The target was the ribosome hibernation promotion factor of Staphylococcus aureus, a protein that helps store ribosomes in an inactive state. Its binding site combined helices with the face of a β-sheet, presenting nonpolar side chains bordered by charged and polar ones.

Target sequence: MIRFEIHGDNLTITDAIRNYIEEKIGKLERYFNDVPNAVAHVKVKTYSNSATKIEVTIPLKNVTLRAEERNDDLYAGIDLINNKLERQVRKYKTRINRKSRDRGDQEVFVAELQEMQETQVDNDAYDDNEIEIIRSKEFSLKPMDSEEAVLQMNLLGHDFFVFTDRETDGTSIVYRRKDGKYGLIQTSEQ

Starting minibinder, 85 residues: GKFDLSGFSKEQRKNMILAASLLIVKVGKLTKEDFDELYDIVYVAKEPEYYDDEDFEEAMDKIEEIAEKYGLSAVLEVLEDIKNQ

Predicted complex (target, then binder):
Amino acid sequence: MIRFEIHGDNLTITDAIRNYIEEKIGKLERYFNDVPNAVAHVKVKTYSNSATKIEVTIPLKNVTLRAEERNDDLYAGIDLINNKLERQVRKYKTRINRKSRDRGDQEVFVAELQEMQETQVDNDAYDDNEIEIIRSKEFSLKPMDSEEAVLQMNLLGHDFFVFTDRETDGTSIVYRRKDGKYGLIQTSEQ
Amino acid sequence: GKFDLSGFSKEQRKNMILAASLLIVKVGKLTKEDFDELYDIVYVAKEPEYYDDEDFEEAMDKIEEIAEKYGLSAVLEVLEDIKNQ
């Protein structure tokens, strides 16, 4: 059973508000194979301009569900929160109900992380070019020096970039600092 | 000290989590349990639309805890530099 801890800041949590939160969000229990002994932490804050901020956090065994919303209508805000939480429950349903974790091979995970690192952030035209994608993967598989890594990081629109370092034959990272300089940290391990 | 993420977009914060995690996995020799925890951090970070600033700070704190547990000095240096900017 999901239990509720509801805290109001600049607002009295009436029975009507409490019942609406509990009834609306409590329906998430339908997605669990074995309903956990979980606590939904709800914070409701009212600001001087009548805006309301609602935060809901539900720590579970294998995942934490969390949603935040600002809205002038408290009940509309609760509805939006519930939609966000329901979406998360559906998205993570297998993880929520899993008895033991099966995360696959570490080698596959590394490949997935490298692929995600090679995705450009802000270029829709780039997504139409399969040749460019193939070249990017080929690039990240080859050892490179730190100057090349910074160029790759900037091309991809990232602030952090992990690469196989030609100087050390190990794994290194370059990153963009807030002061406009670049950091480089090298390791000797692969 | 908490990580100050106010200057980063959600996509940049995702990139930070992915890069730190990639570095940890490549230089760390994690137990299955700790690998699974890192996997979960990354799996959830793939969908930044579900995260606020506190969620990303918690993910980075957990990444730091793993790095400290395994003595991954390179990861800790990156994290320390981010905090001190």

In the starting design, binder helix 1 lay against both a helical stretch of the target, including F109, V110 and L113, and the strands bearing F160, V162 and I173. Helix 2 met target R103 and F109, while helix 4 reached target Y175, R177 and I185. All structures and binding effects were predicted from modelled interfaces, not measured. Each variant was made from the baseline, the best design up to that point.

The first variant combined V25Q and F35K, and was a far poorer predicted binder. Binder V25 and F35 had both rested against target Q106 and F109, with V25 also reaching V110. The variant could not be placed reliably, so its contacts were unknown. Putting polar and charged groups on this largely nonpolar patch probably disrupted it, although the two mutations were not separated.

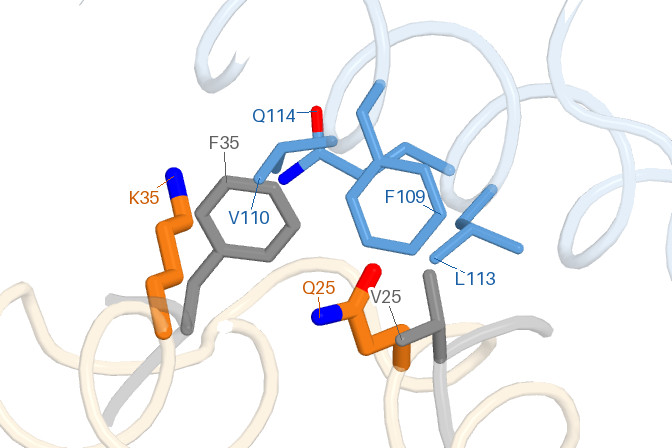
V25Q and F35K near target F109, V110 and L113, with the old binder overlaid on the new pose; old side chains are gray, new ones orange and target residues blue. Only one of the repeated predictions is pictured each time, with dashes for its possible hydrogen bonds; a bond that most other predictions lack is treated as absent in the text.

With N15Q, Y43E and E68K, computed binding went up. The longer amide of binder Q15 kept the contacts with target H158 and the D159 backbone, and exchanged a hydrogen bond to the F160 backbone for one to H158. Binder E43 brought a negative charge near target E112, where tyrosine had made no consistent contact, and position 68 stayed off the interface. Q15 was a plausible source of the gain, but was not tested alone. All three mutations entered the baseline.

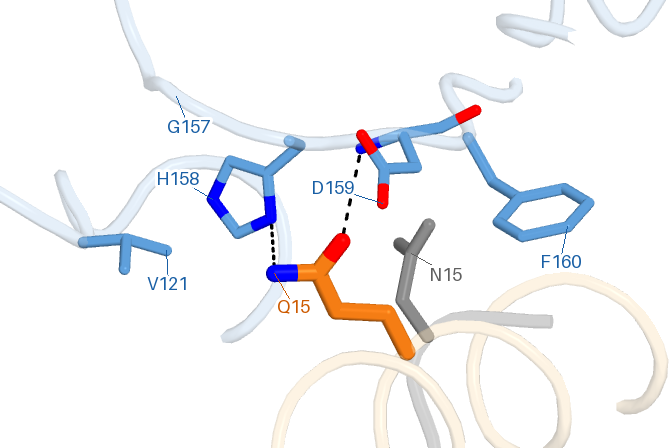
N15Q beside target H158, D159 and F160.

A variant carrying V27K, V42I and Y50Q ranked about level with this baseline. Binder V27 had touched target T171 and E189, whereas K27 hydrogen-bonded to T187 and the S188 backbone. Binder I42 added target M116 to its neighbours F109 and L113, while Q50 lost the tyrosine's contact with target R90. Gains and losses may have offset each other, and none of the mutations was kept.

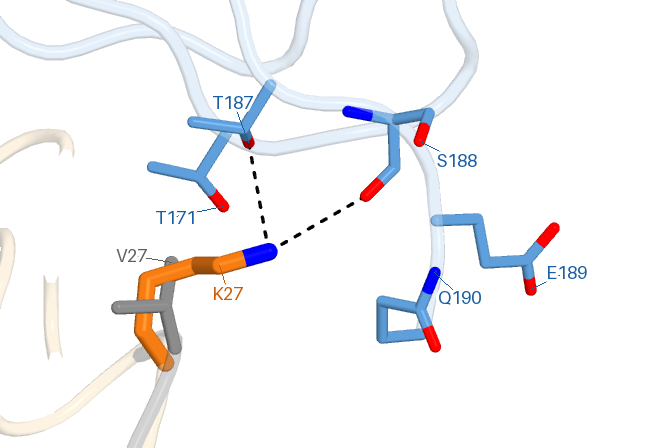
V27K among target T171, T187, S188 and E189.

V27K alone also left computed binding essentially unchanged. The lysine formed the same hydrogen bonds, while binder Q15 again lost its bond to target H158. Polar groups must shed water to pair with each other, which may explain why the new bonds brought no net benefit. The baseline retained valine.

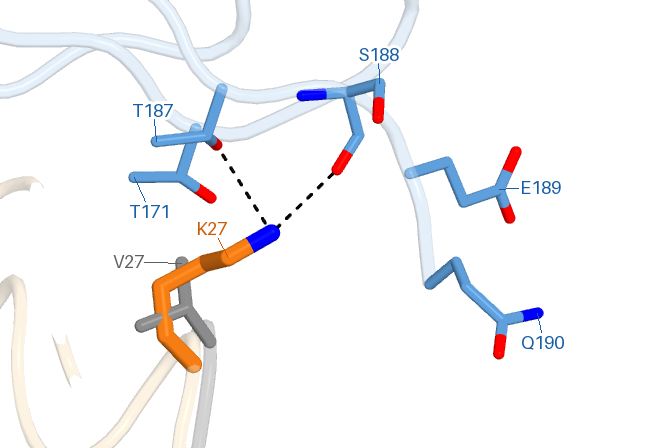
V27K with target T171 and the stretch from T187 to Q190.

The combination of Q15S, V42L and K46Y was disfavored by the calculation and set aside. The short binder S15 bonded to the backbone of target F160 but no longer reached H158 or D159. Binder L42 kept valine's partners, and Y46 stayed against target M116 but gave up the lysine's salt bridge to target E112. Either loss of polar contacts could have contributed.

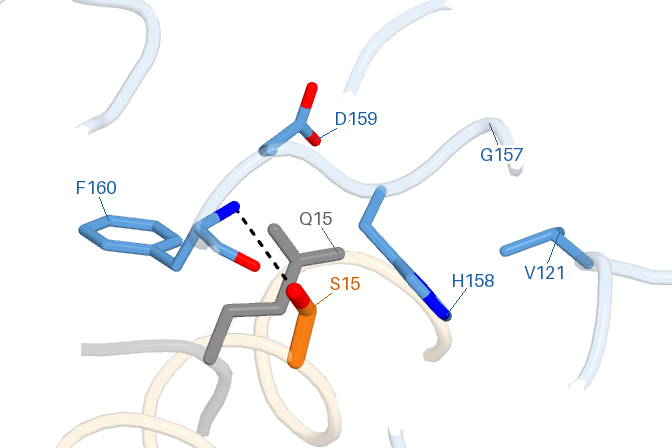
Q15S next to target H158, D159 and F160.

For F8D with D81W, the predicted effect was strongly negative. Binder F8 had leaned on target K178, a contact that aspartate did not maintain. Binder D81 had formed a hydrogen bond with target Y175 and a salt bridge with R177; tryptophan touched both residues but made neither bond. A carboxylate appeared to suit this spot better than a large ring, though F8D may have shared the blame. Both were discarded.

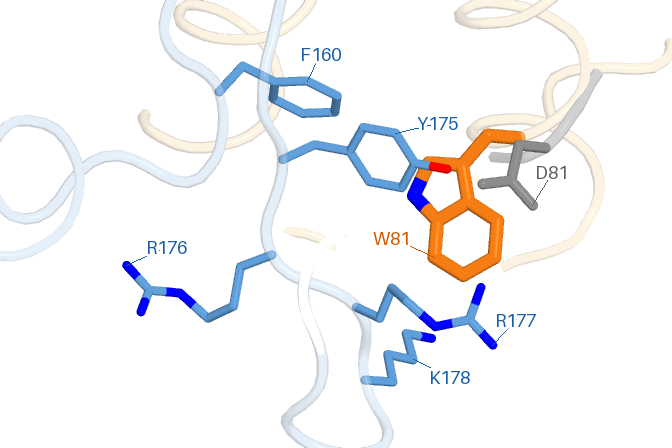
D81W beside target Y175, R177 and K178.

D52W made little difference to the ranking and was not retained. In a binder loop, D52 had paired with target R87, whereas W52 lay against target K43, E55, V56, T57 and R66. These residues were outside the main site, and the longer list of neighbours did not translate into stronger predicted binding.

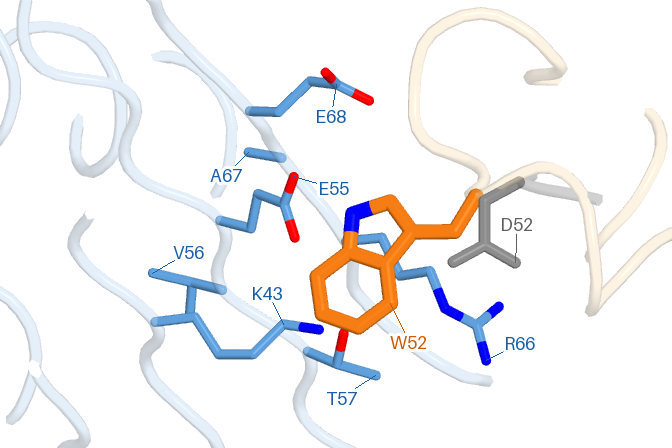
D52W near target K43, E55, V56, T57 and R66, with the old binder overlaid on the new pose.

The predicted effect of Q15E was neutral. Glutamate has nearly the shape of glutamine, and it preserved the hydrogen bonds to target H158 and the D159 backbone, despite bringing a like charge close to D159. Reach may therefore have mattered more than charge at this position. The baseline kept Q15.

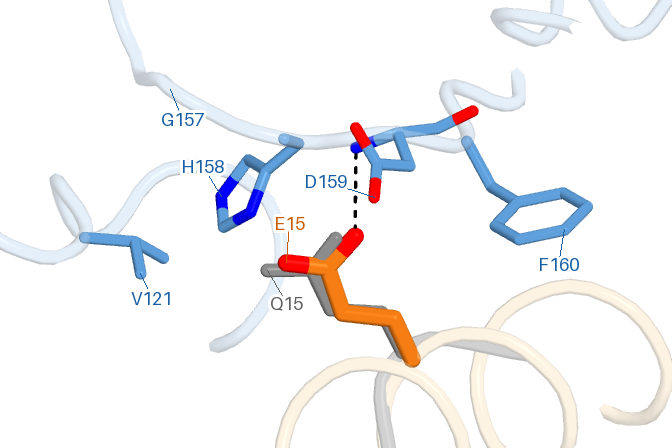
Q15E alongside target H158, D159 and F160.

V44D was neither favored nor disfavored. On binder helix 2, valine's contact with target K91 gave way to a contact with Y92 and a salt bridge with R95. An acid suited this basic surface, but binder E54 and E58 lost their salt bridges to target R87 and K91, perhaps cancelling the benefit. The baseline stood.

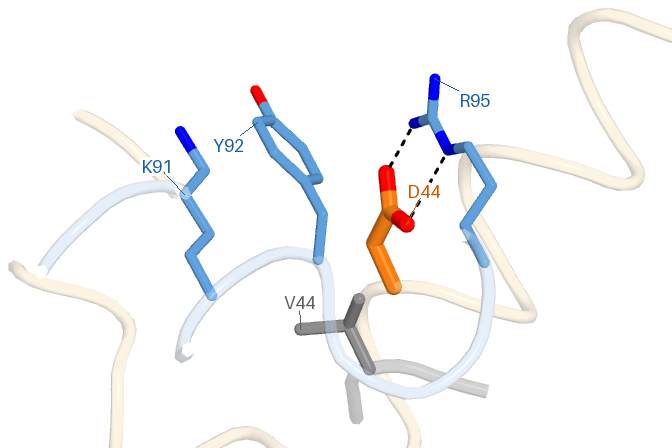
V44D near target K91, Y92 and R95.

G28A together with E43Y gave a slightly better predicted binder. Unlike the glycine, binder A28 made a backbone hydrogen bond to target Q106, and binder V25 gained one as well. Restoring tyrosine at position 43 removed the negative charge near target E112 and added contacts with K93 and R101. A less flexible loop, relief of repulsion, or both could explain the small gain. This variant became the baseline.

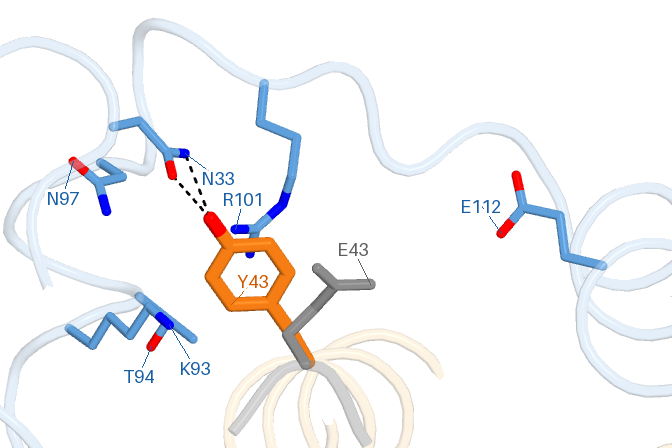
E43Y among target K93, R101 and E112.

Computed binding went down slightly with K14R and Q15S, and neither was carried forward. Binder K14 had made no lasting contact, and arginine only grazed target M116 and V121. Serine again traded target H158 and the D159 backbone for the F160 backbone. Both variants containing S15 had now fallen short, suggesting that it was too small here, although it was never tested alone.

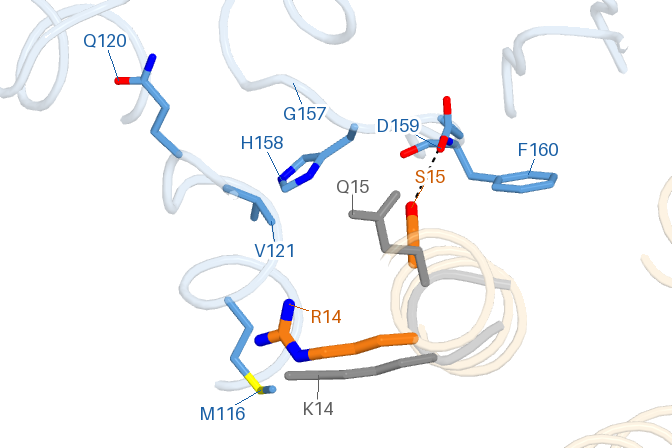
Q15S and K14R with target M116, V121, H158, D159 and F160.

The pair Y39Q and K46F ranked much like the baseline, which stayed in place. Binder Y39 had lain against target R101, R103 and F109. Glutamine kept the F109 contact and formed hydrogen bonds through its own backbone to target R98 and to the backbone of R101. Binder F46 touched target M116, as lysine had. Nearby, binder D40 lost its salt bridge to target R103, so the changes may have balanced.

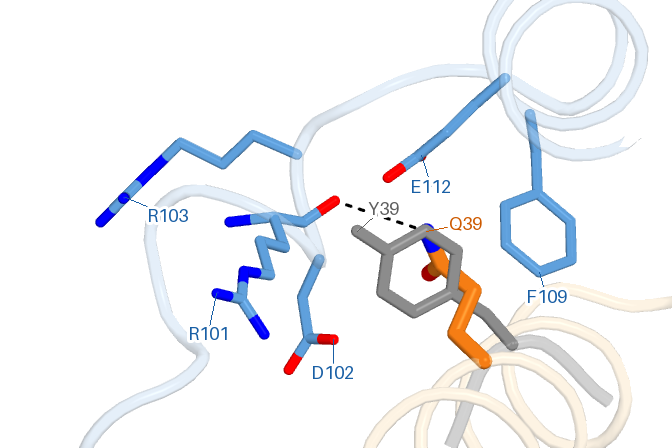
Y39Q beside target R101, R103 and F109.

Introducing Q15H, V27T and E49Y had no appreciable predicted effect. Binder H15 remained against target H158 without bonding to the D159 backbone. Binder T27 kept target T171 but lost T187 and E189, and position 49 had no stable partner before or after. The lost contacts seemed dispensable in this combination, which was not adopted.

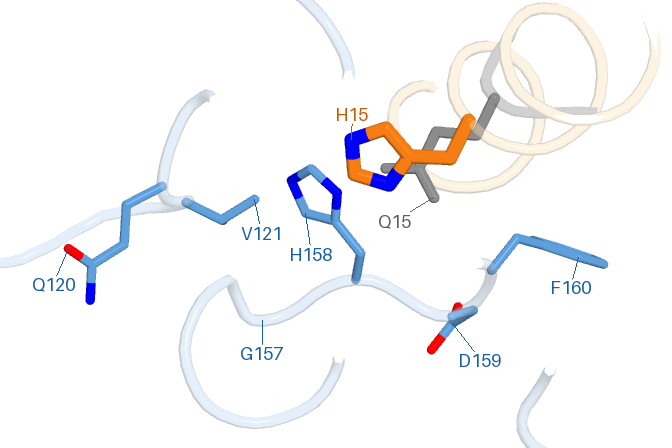
Q15H near target V121, H158 and D159.

The variant with E11Y and V25Y ranked slightly worse and was dropped. Binder E11 had no persistent contact in the baseline, while Y11 touched target V121 and hydrogen-bonded to H158 and the G157 backbone. Binder Y25 kept target F109 and V110 and reached L113, but lost Q106. The binder also shifted on the target, possibly to accommodate a ring where a compact valine had fitted.

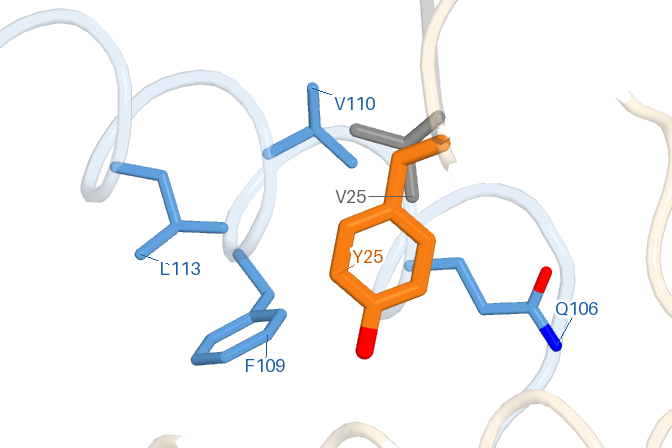
V25Y with target Q106, F109, V110 and L113.

When L22S was combined with E54N, computed binding fell sharply, and the baseline was retained. Binder L22 had bridged target V110, L113 and Q114 on the helix and V162 on the sheet, whereas binder E54 had no regular partner. No dependable pose emerged for the variant. Replacing a central leucine with a small polar residue was the likelier cause, though the pair was not separated.

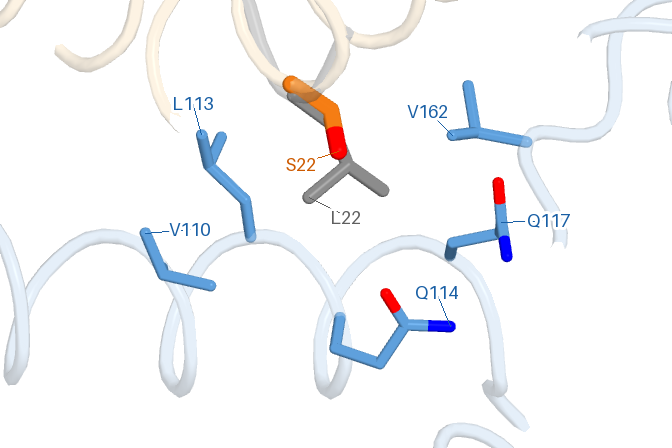
L22S among target V110, L113, Q114 and V162.

A28S left the ranking about where it was and was not kept. Serine made the same backbone hydrogen bond to target Q106 as alanine. Because the interaction used the main chain, either small side chain could apparently support it.

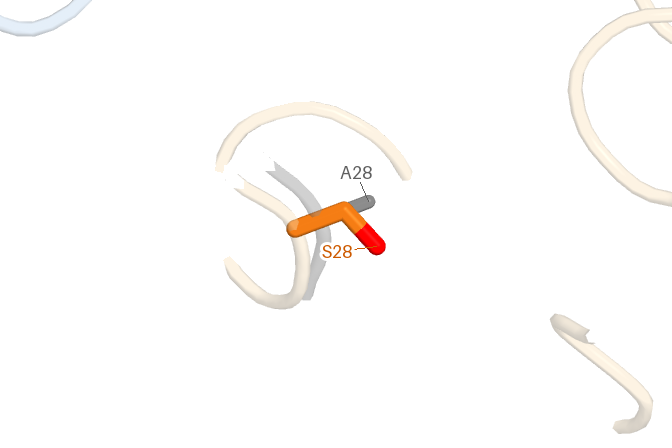
A28S, with no target residue near enough to be drawn.

The predicted effect of Q12R was slightly positive. Binder Q12 had hydrogen-bonded to target D159. Arginine formed a salt bridge with that aspartate, lay against F160 and reached the backbone of R176 with a hydrogen bond. Elsewhere, binder D4 gained a backbone hydrogen bond to target K178, and binder I82 met target Y175. The gain belonged to this single mutation, probably because a long, positive side chain could engage both the acid and its neighbours. R12 joined the baseline.

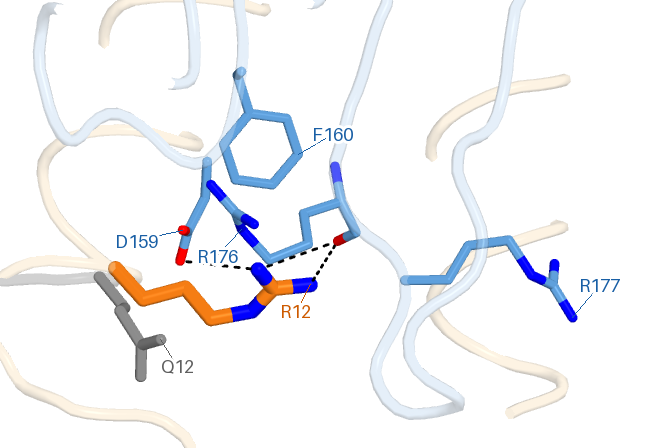
Q12R beside target D159, F160, R176 and R177.

That variant was the best overall. It differed from the start by Q12R, N15Q, G28A and E68K, position 43 having returned to tyrosine. It ranked far better than the starting design, and its interface was predicted with confidence.

Final sequence: GKFDLSGFSKERRKQMILAASLLIVKVAKLTKEDFDELYDIVYVAKEPEYYDDEDFEEAMDKIEEIAKKYGLSAVLEVLEDIKNQ

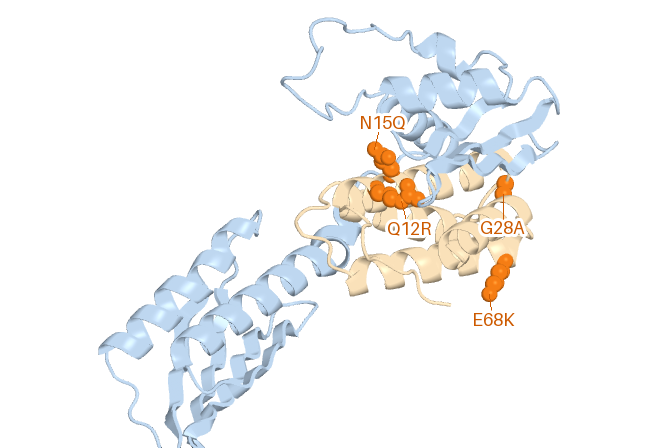
The final complex, with the target pale blue, the binder pale orange and side chains that differ from the start as orange spheres.

For this target, the predictions favored a nonpolar core spanning helix and sheet. Binder L22, V25, F35 and V42 covered the target surface around F109, V110 and L113, while binder M16, A19, L23, V78 and I82 covered target F160, I173, Y175 and I185. Leucine at 22, compact valine at 25 and phenylalanine at 35 appeared especially worth preserving, although the evidence came from paired mutations.

Around that core, the calculation favored polar groups matched to specific partners: arginine at binder position 12 for target D159, a residue such as glutamine at 15 that reached target H158, and aspartate at 81 for target Y175 and R177. Alanine or serine at binder position 28 supported a backbone bond to target Q106, while K68 was carried along with no evident interface role. The predictions argued against polar replacements in the core, serine at 15, and combinations that put bulky rings at 25 or 81. New contacts at binder positions 27, 44 and 52 were tolerated but brought no clear computed gain.